# A nanobody against an RNA-binding protein from Bacilli

An arginine on a helix of the target, an RNA-binding protein from Bacilli, meets a cluster of aspartates on the starting nanobody. Nearby, target strands offer backbone hydrogen bonds and aromatic side chains. All structures and binding changes here come from computational prediction, with nothing measured at the bench.

Target sequence: MKSGQKIIELRLYDERRQTITIGDYIVFYLLNDKRKKLTTEVVCLHIFDDFSQLYESLDLLKCGYTLDDIETARPEEMERYYPPEQIRKYGALGIELRLLHG

Starting binder: EVKLVESGGGLVQPGGSLRLSCAASGSIFIFQDMGWYRQTPGKQRDLVADIDIDGTARYGDSVKGRFTISRDNTKNTVYLQMNSLKPEDTAVYYCYGDEGASRLYWGQGTQVTVSS

Structure prediction before any mutation:
């Protein structure tokens, strides 16, 4: 992720994610050297009933898909990460992040 | 490739205790969230407990006061201390870890059986 780059993190809109506010910082720390980190700022929150609606609405290239795999991308792929019953309970969230310097 | 390996399950009498561990290998970032779900045959996975990178925990209603979750961020390892175990706690316990980049990883599960 490059400085100023925007990415979209896909999550369930669960109780923990419901506390996220635009302008919050999310920091990703490297396991082997926590002084090396990626600081991001929440710039938008995209809430959907499920990942089918999310996949129809968001730019999948920002969600971690590539030009090679975007044509075969399916919302059911998120069920590898989240049990379907949890998706129905909480709904889908796209967290739009902007990478900050340093 | 990220892998999560659970350990510490087993057979215990009601009222007993177990400590589960889950260690990650192959991860690049310290996980944002780590935790445990459990599943009985024919049922959905239910949240047992999870804990964020700052150490803030949440618990399922049926385990509050009996289970304690903790983590070691230097090893991407999460622990579940299970006290006052009941037969209703019998399940396969699955570890999970959220590394970011829309990636959530699951372990293969460890059986916990509470029976006299």
């Amino acid at each position: 992720m490059k400085s100023g780059q925007k990415i979209i993190e896909l999550r369930l809109y669960d109780e923990r994610r419901q506390t996220i506010t635009i302008g919050d910082y999310i920091v990703f720390y490297l396991l082997n050297d926590k002084r090396k980190k990626l600081t991001t700022e929440v710039v938008c929150l995209h809430i959907f009933d499920d990942f089918s609606q999310l996949y129809e609405s968001l730019d999948l290239l920002k969600c971690g898909y590539t030009l090679d795999d975007i044509e075969t991308a399916r919302p059911e792929e998120m069920e590898r990460y989240y049990p379907p019953e949890q998706i129905r309970k909480y709904g889908a969230l796209g967290i739009e992040l902007r990478l900050l310097h340093g | 490739e990220v892998k999560l390996v659970e350990s510490g399950g087993g057979l215990v009498q009601p009222g007993g205790s177990l400590r589960l561990s889950c260690a990650a290998s192959g991860s690049i970032f310290i996980f944002q969230d780590m935790g445990w779900y459990r599943q009985t045959p024919g049922k959905q996975r239910d949240l047992v407990a999870d804990i964020d990178i700052d150490g803030t925990a949440r618990y399922g209603d049926s385990v509050k006061g009996r289970f304690t979750i903790s983590r070691d961020n230097t090893k991407n390892t999460v622990y579940l201390q299970m006290n006052s175990l009941k037969p209703e706690d019998t399940a396969v316990y699955y570890c999970y870890g959220d590394e970011g980049a829309s990636r959530l990883y699951w372990g293969q599960g460890t059986q916990v059986t509470v029976s006299s």

That arginine is target R16. Nanobody numbering is sequential along the chain. Each variant is built on and compared with the current lead, initially the starting binder.

## CDR1 and the target's aromatic strand

F29Y with E99L is predicted to make a poorer binder than the current lead. In CDR1, binder F29 rests against target F28, Y29, L30 and L38. The tyrosine keeps all but target Y29, while binder I28 picks up L30. CDR3 position 99 only grazes target F28, before and after losing its charge. These small shifts do not clearly explain the loss.

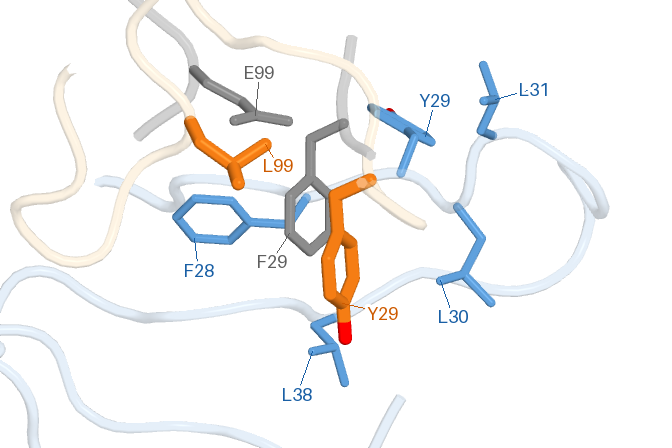
F29Y and E99L near target F28, Y29, L30 and L38, with old side chains gray, new ones orange and target residues blue. Dashes in these pictures mark polar contacts in a single prediction; the text counts only contacts that most of the models share.

With F29Y and D54S, the binder is expected to rank alongside the current lead. This time the tyrosine keeps the phenylalanine's contacts, and CDR2 position 54 stays clear of the target. The added hydroxyl appears tolerable, casting some suspicion on E99L in the previous variant. Neither swap is kept.

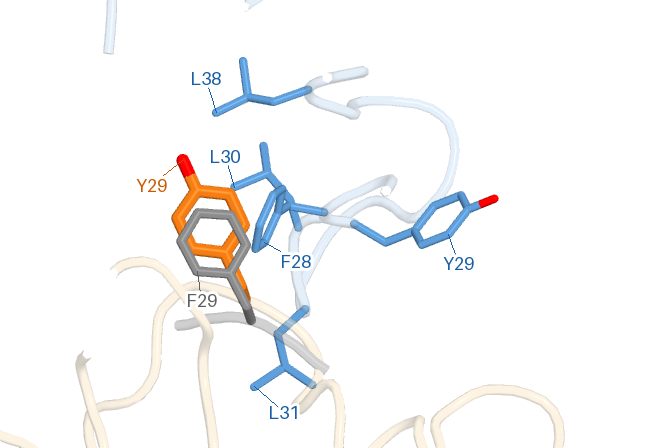
F29Y beside target F28, Y29, L30 and L38.

For F29I with R103F, the predicted result is a loss in binding. Isoleucine retains only target Y29, perhaps because a short, branched side chain cannot span the patch as a ring does. In CDR3, F103 brushes target R11 and Y81, where the arginine had no lasting contact.

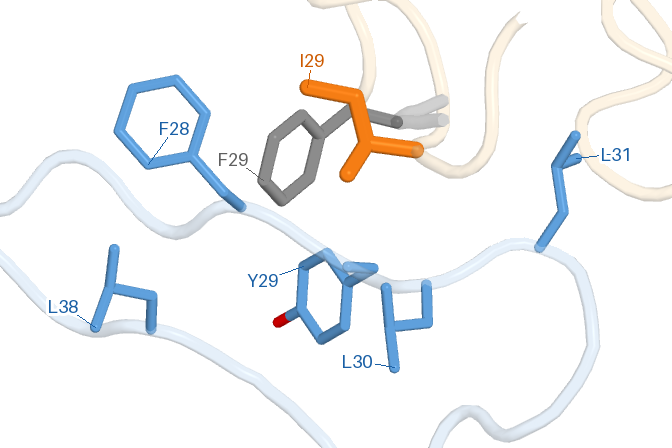
F29I beside target F28, Y29, L30 and L38.

## CDR2 and the charged patch

T56R with R58G is predicted to lower affinity. Binder T56 hydrogen-bonds through its backbone to target R16, while binder R58 lies along R16 and forms a salt bridge with target D14. Both replacements merely skim R16. An arginine at 56 apparently cannot stand in for the one at 58.

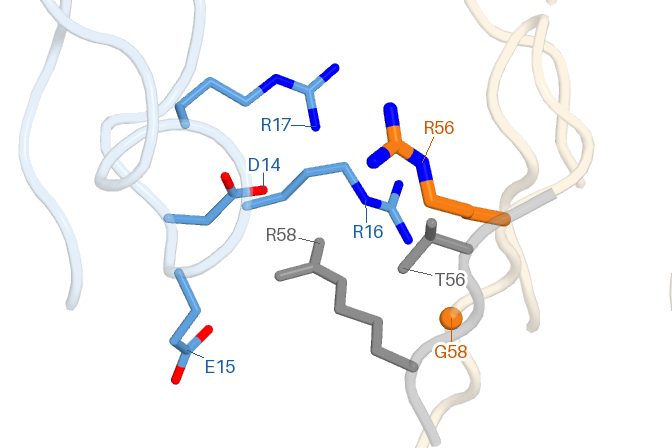
T56R and R58G near target D14, E15, R16 and R17.

## CDR1 and CDR3 along the strands

The F29Y and Q32K form is predicted to perform far worse than the current lead. Binder Q32 normally hydrogen-bonds to the backbone of target V27 and leans on F28, but this variant cannot be reliably placed on the target. Since F29Y is tolerated in another pairing, the longer, charged lysine is the likelier cause.

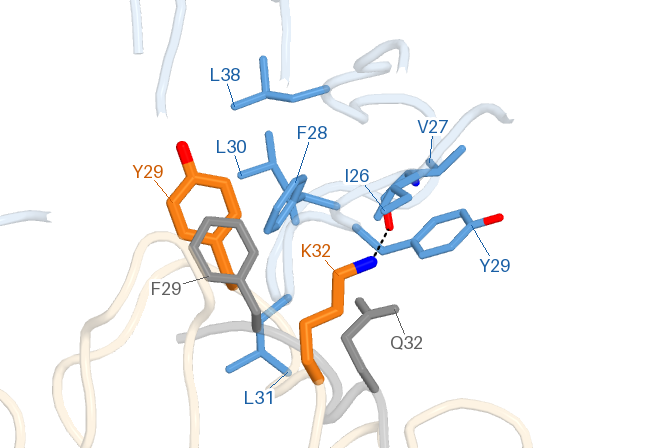
F29Y and Q32K with target V27, F28, Y29 and L30.

In predicted binding, F29Y with S102N is an improvement. Binder S102 in CDR3 hydrogen-bonds to the backbone of target L10 and, through its own backbone, to E9. Asparagine keeps these bonds, reaches the backbones of target I8 and C63, and nestles against L10. Its amide can both donate and accept hydrogen bonds, which suits exposed backbone. Binder Y29 holds target F28, Y29 and L30. S102N plausibly drives the gain, although it is not tested alone. Both swaps enter the current lead.

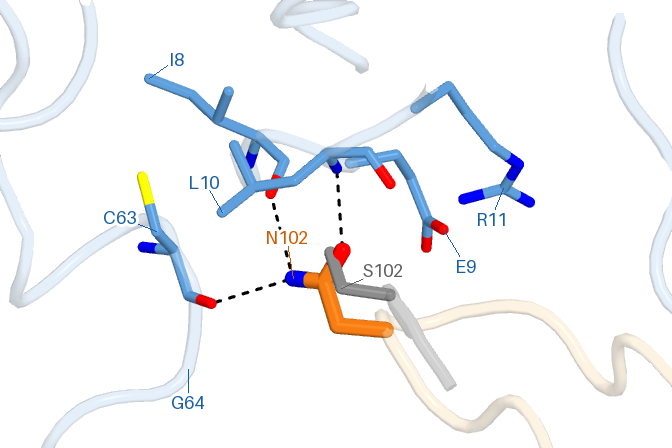
S102N among target I8, E9, L10 and C63.

## The CDR loops around R16 and F28

I28L with R58Y is expected to give a weaker binder. The backbone bond from binder position 28 to target L31 survives. In the current lead, binder R58 pairs with target D14 and E15, whereas tyrosine lies against E15 and R16 with no charge to offer. Binder D50 and T56 also lose their backbone bonds to R16, and new framework contacts apparently fail to compensate.

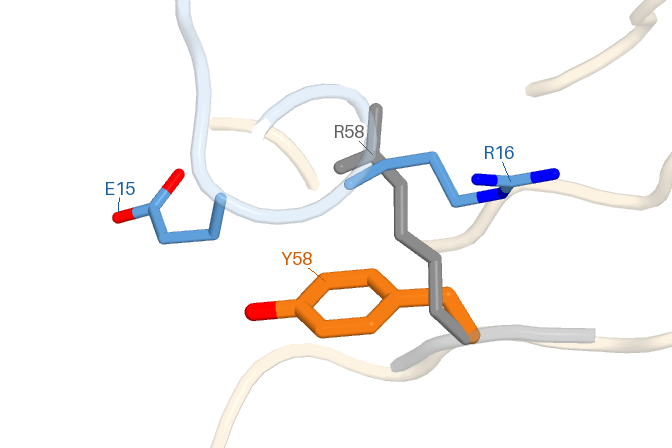
R58Y near target E15 and R16, with the old binder overlaid on the new pose.

With Q32E and G100K, the binder is predicted to rank far below the current lead, and no dependable binding pose emerges. Glutamate lacks the amide hydrogen that binder Q32 can donate to the backbone of target V27. Lysine adds bulk and charge where CDR3's G100 sits lightly against target E9, R11 and F28. Either could be responsible.

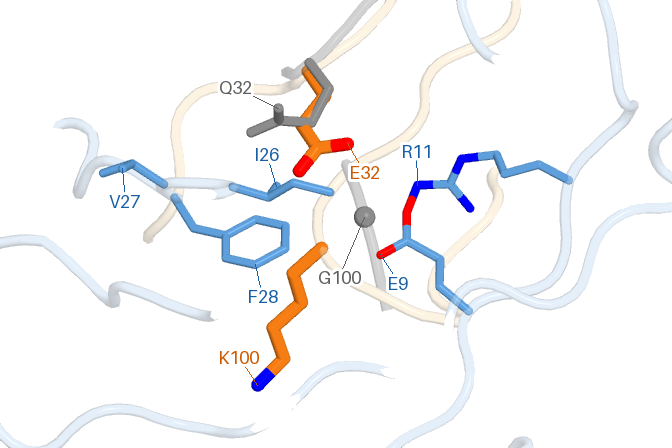
Q32E and G100K with target E9, R11, V27 and F28.

For A57Q with R58N, the computed result is a loss relative to the current lead. Binder position 57 stays at the fringe of target R16. The short, neutral N58 gives up the salt bridges to target D14 and E15, again suggesting that this position needs reach and positive charge.

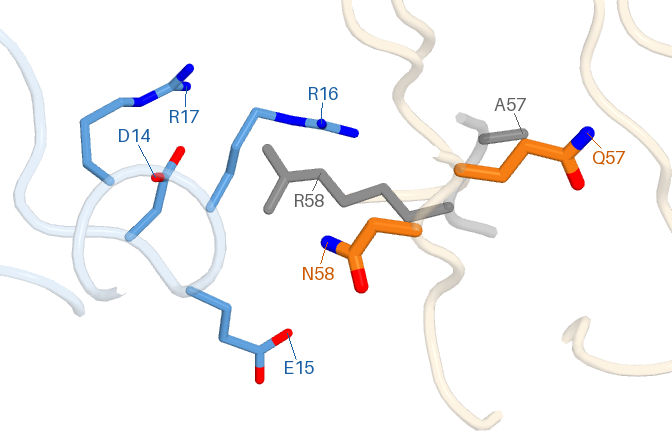
A57Q and R58N near target D14, E15, R16 and R17.

Y29L with R58Y is predicted to reduce affinity. Leucine keeps target L30 but loses the rings of target F28 and Y29. Binder Y58 repeats its earlier behavior, with the salt bridges gone and the backbone bonds from binder D50 and T56 to target R16 lost. Both swaps remove contacts, so the cost cannot be apportioned.

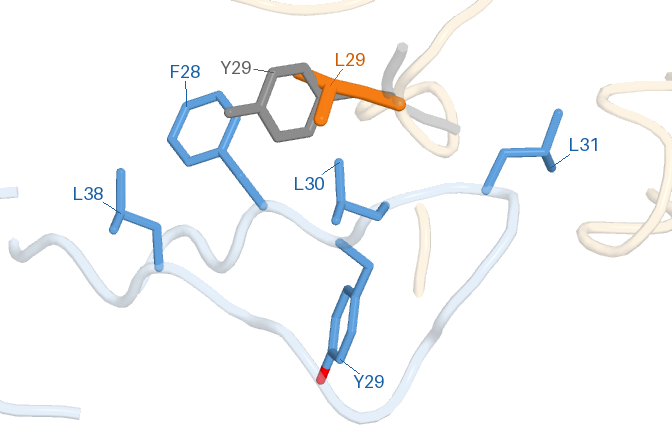
Y29L beside target F28, Y29, L30 and L38.

The D33S and I51D form is expected to bind less well than the current lead. Serine drops the salt bridge from CDR1's D33 to target R17, and CDR2 position 51 loses its faint contact with R16. Binder R58 also lets go of target E15. Position 51 usually points into a nanobody's core, so an aspartate there may unsettle the loop.

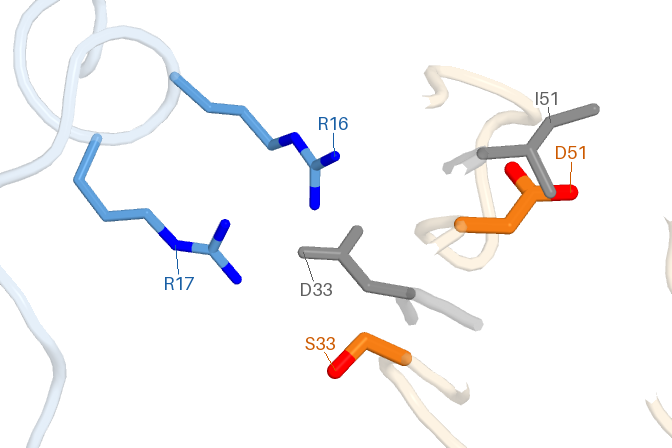
D33S and I51D near target R16 and R17.

## CDR3 and the adjoining framework

In modelled binding, A101I with L104R is a step forward. Binder I101 keeps alanine's backbone bond to target E9 and adds a hydrophobic contact with F28. Binder R104 lies against target Y81 and Y82 as leucine did, while adding hydrogen bonds to Y82 and the backbone of L10. Arginine seems suited here because its long stem can cover rings while its tip finds polar partners. In the framework, binder Y37 gains a hydrogen bond to target Q86, and W106 to the backbone of R80. The swaps share the credit and both join the current lead.

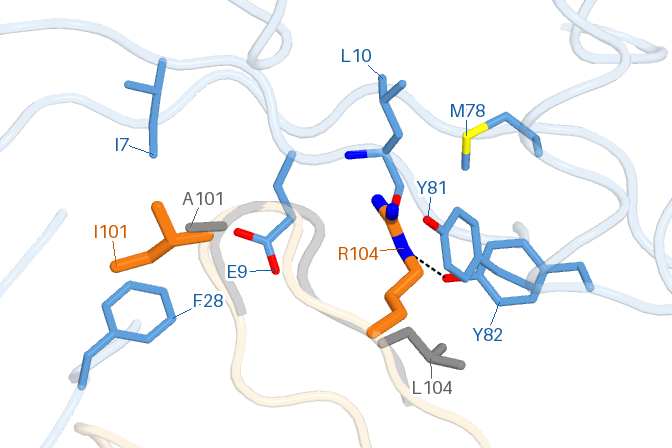
A101I and L104R among target E9, L10, F28, Y81 and Y82.

D50Y with I101H is expected to make a much poorer binder. Histidine preserves the contacts with target E9 and F28, but tyrosine forfeits the salt bridge from CDR2's D50 to target R16. Binder Y37 and Q44 also lose their hold on target Q86 and E85. The missing charge pair is the more visible explanation.

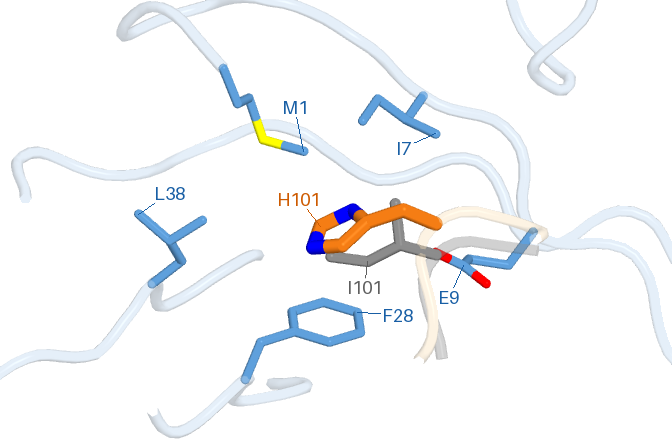
I101H near target I7, E9, F28 and L38.

## The target's arginines and the neighboring strand

With D33W and A57E, the binder is predicted to fall far below the current lead. Binder D33 now bridges target R11, R16 and R17, while A57 is peripheral. The variant has no trustworthy pose, plausibly because a bulky, neutral ring replaces a small acid amid positive charges.

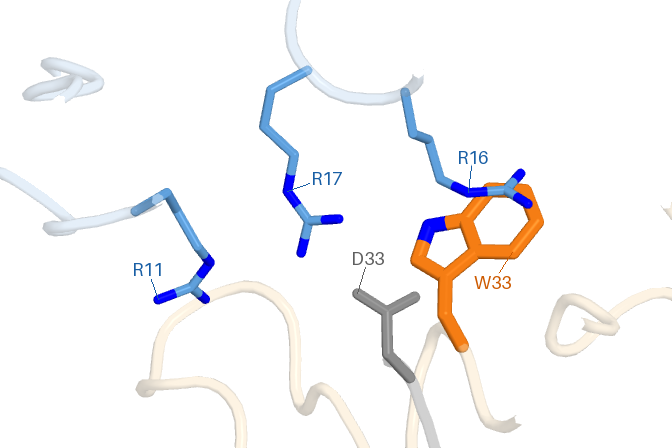
D33W with target R11, R16 and R17.

For Y29R with Q32A, the predicted result is a large loss, and the binding arrangement is again uncertain. Arginine brings charge to the largely hydrophobic patch of target F28, Y29, L30 and L38, and alanine cannot supply Q32's side-chain bond to target V27. Either swap might undermine CDR1's grip.

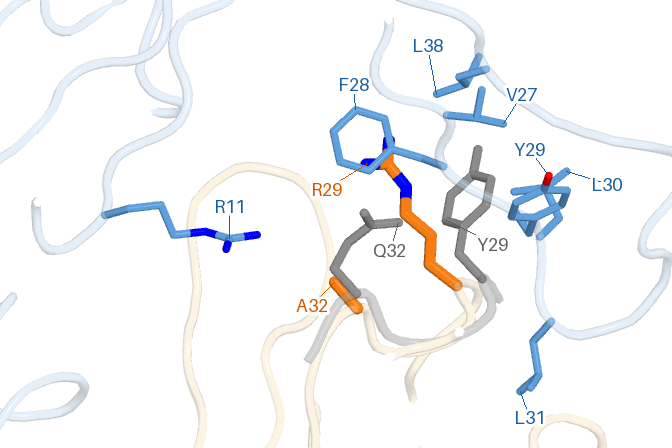
Y29R and Q32A with target V27, F28, Y29, L30 and L38.

D50S with R58A sharply lowers the predicted affinity. Binder S50 still hydrogen-bonds to target R16, but the salt bridge is gone, and A58 cannot pair with target D14 or E15. Binder D52 also stops resting against R16. A neutral hydrogen bond seems too little to replace this charged network.

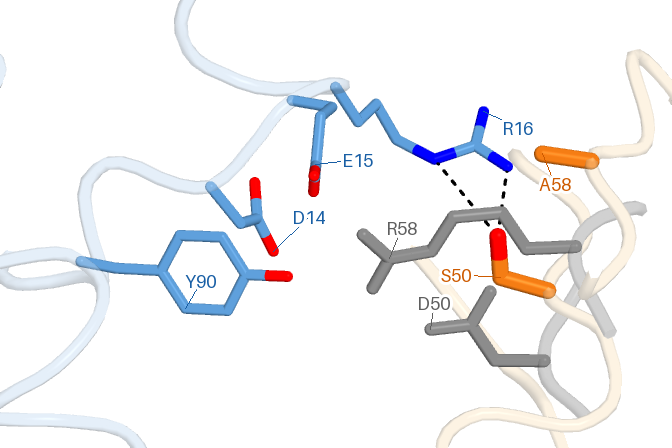
D50S and R58A near target D14, E15 and R16.

The D50N and G100L form is predicted to perform much worse than the current lead. Asparagine matches aspartate in size yet does not hold target R16, pointing to a need for charge at binder position 50. Binder L100 settles against target F28, while binder Q32 loses its bond to V27 and binder Y29 and I30 shed contacts. The leucine may be crowding CDR1.

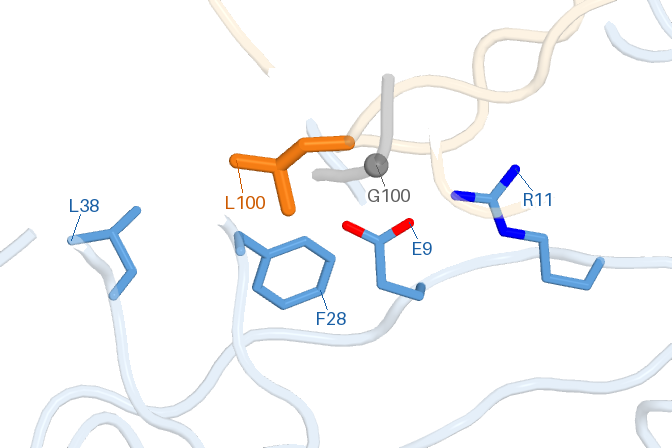
G100L near target E9, R11, F28 and L38.

In predicted binding, I30M with I51D is a large step backward. Methionine keeps CDR1's backbone bond to target Y29 and its contacts with Y29, L31 and K34. Position 51 remains marginal to target R16. Local contacts do not explain the drop, though lost hydrogen bonds from binder Y37 and Q44 would fit a wider disturbance from burying an aspartate.

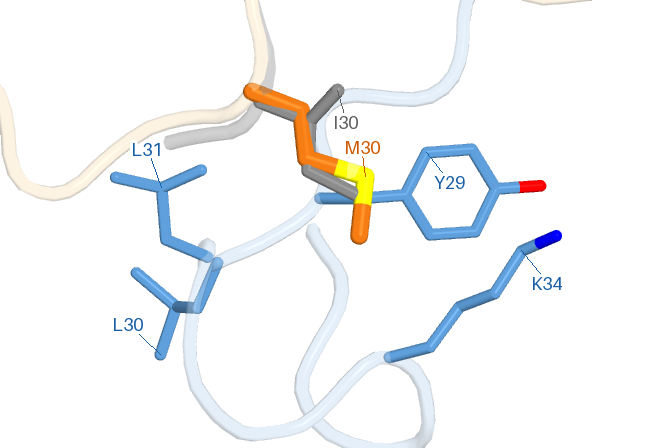
I30M beside target Y29, L30, L31 and K34.

## What this target wants from a binder

The best design carries F29Y, A101I, S102N and L104R. It is predicted to bind far better than the starting nanobody, with a confidently modelled interface.

Final binder: EVKLVESGGGLVQPGGSLRLSCAASGSIYIFQDMGWYRQTPGKQRDLVADIDIDGTARYGDSVKGRFTISRDNTKNTVYLQMNSLKPEDTAVYYCYGDEGINRRYWGQGTQVTVSS

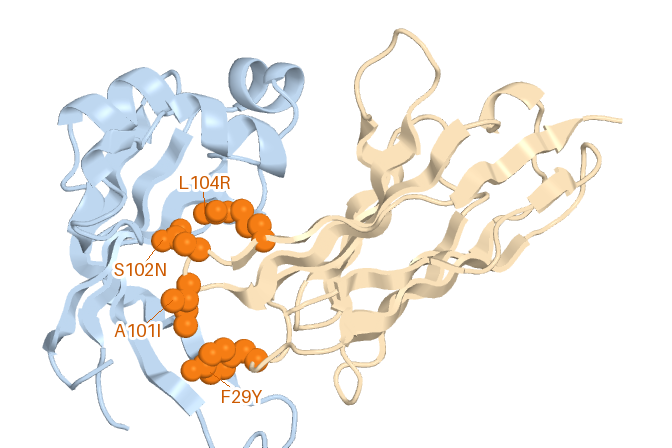
The whole final complex, with the target pale blue, the binder pale orange and side chains that differ from the start as orange spheres.

The predictions favor complementary charges around target R16. Binder D33, D50 and D52 pair with it, D33 also reaches R11 and R17, D98 meets R11, and R58 engages D14 and E15. In CDR1, they favor an aromatic ring at 29 and glutamine at 32, with the backbone at 28 and 30 bonding to target L31 and Y29.

The predicted gains center on CDR3, with a hydrophobic side chain at 101 against target F28, an amide at 102 for exposed backbone, and arginine at 104 beside target Y81 and Y82. Framework residues Y37, Q44 and W106 extend the interface toward target R80 through Q86.

The predictions argue against removing the charge at binder positions 33, 50 or 58, replacing Q32 or the ring at 29, enlarging G100, or putting an acid at 51. Because every swap is tested with a partner, these preferences remain inferences, best supported where several variants agree.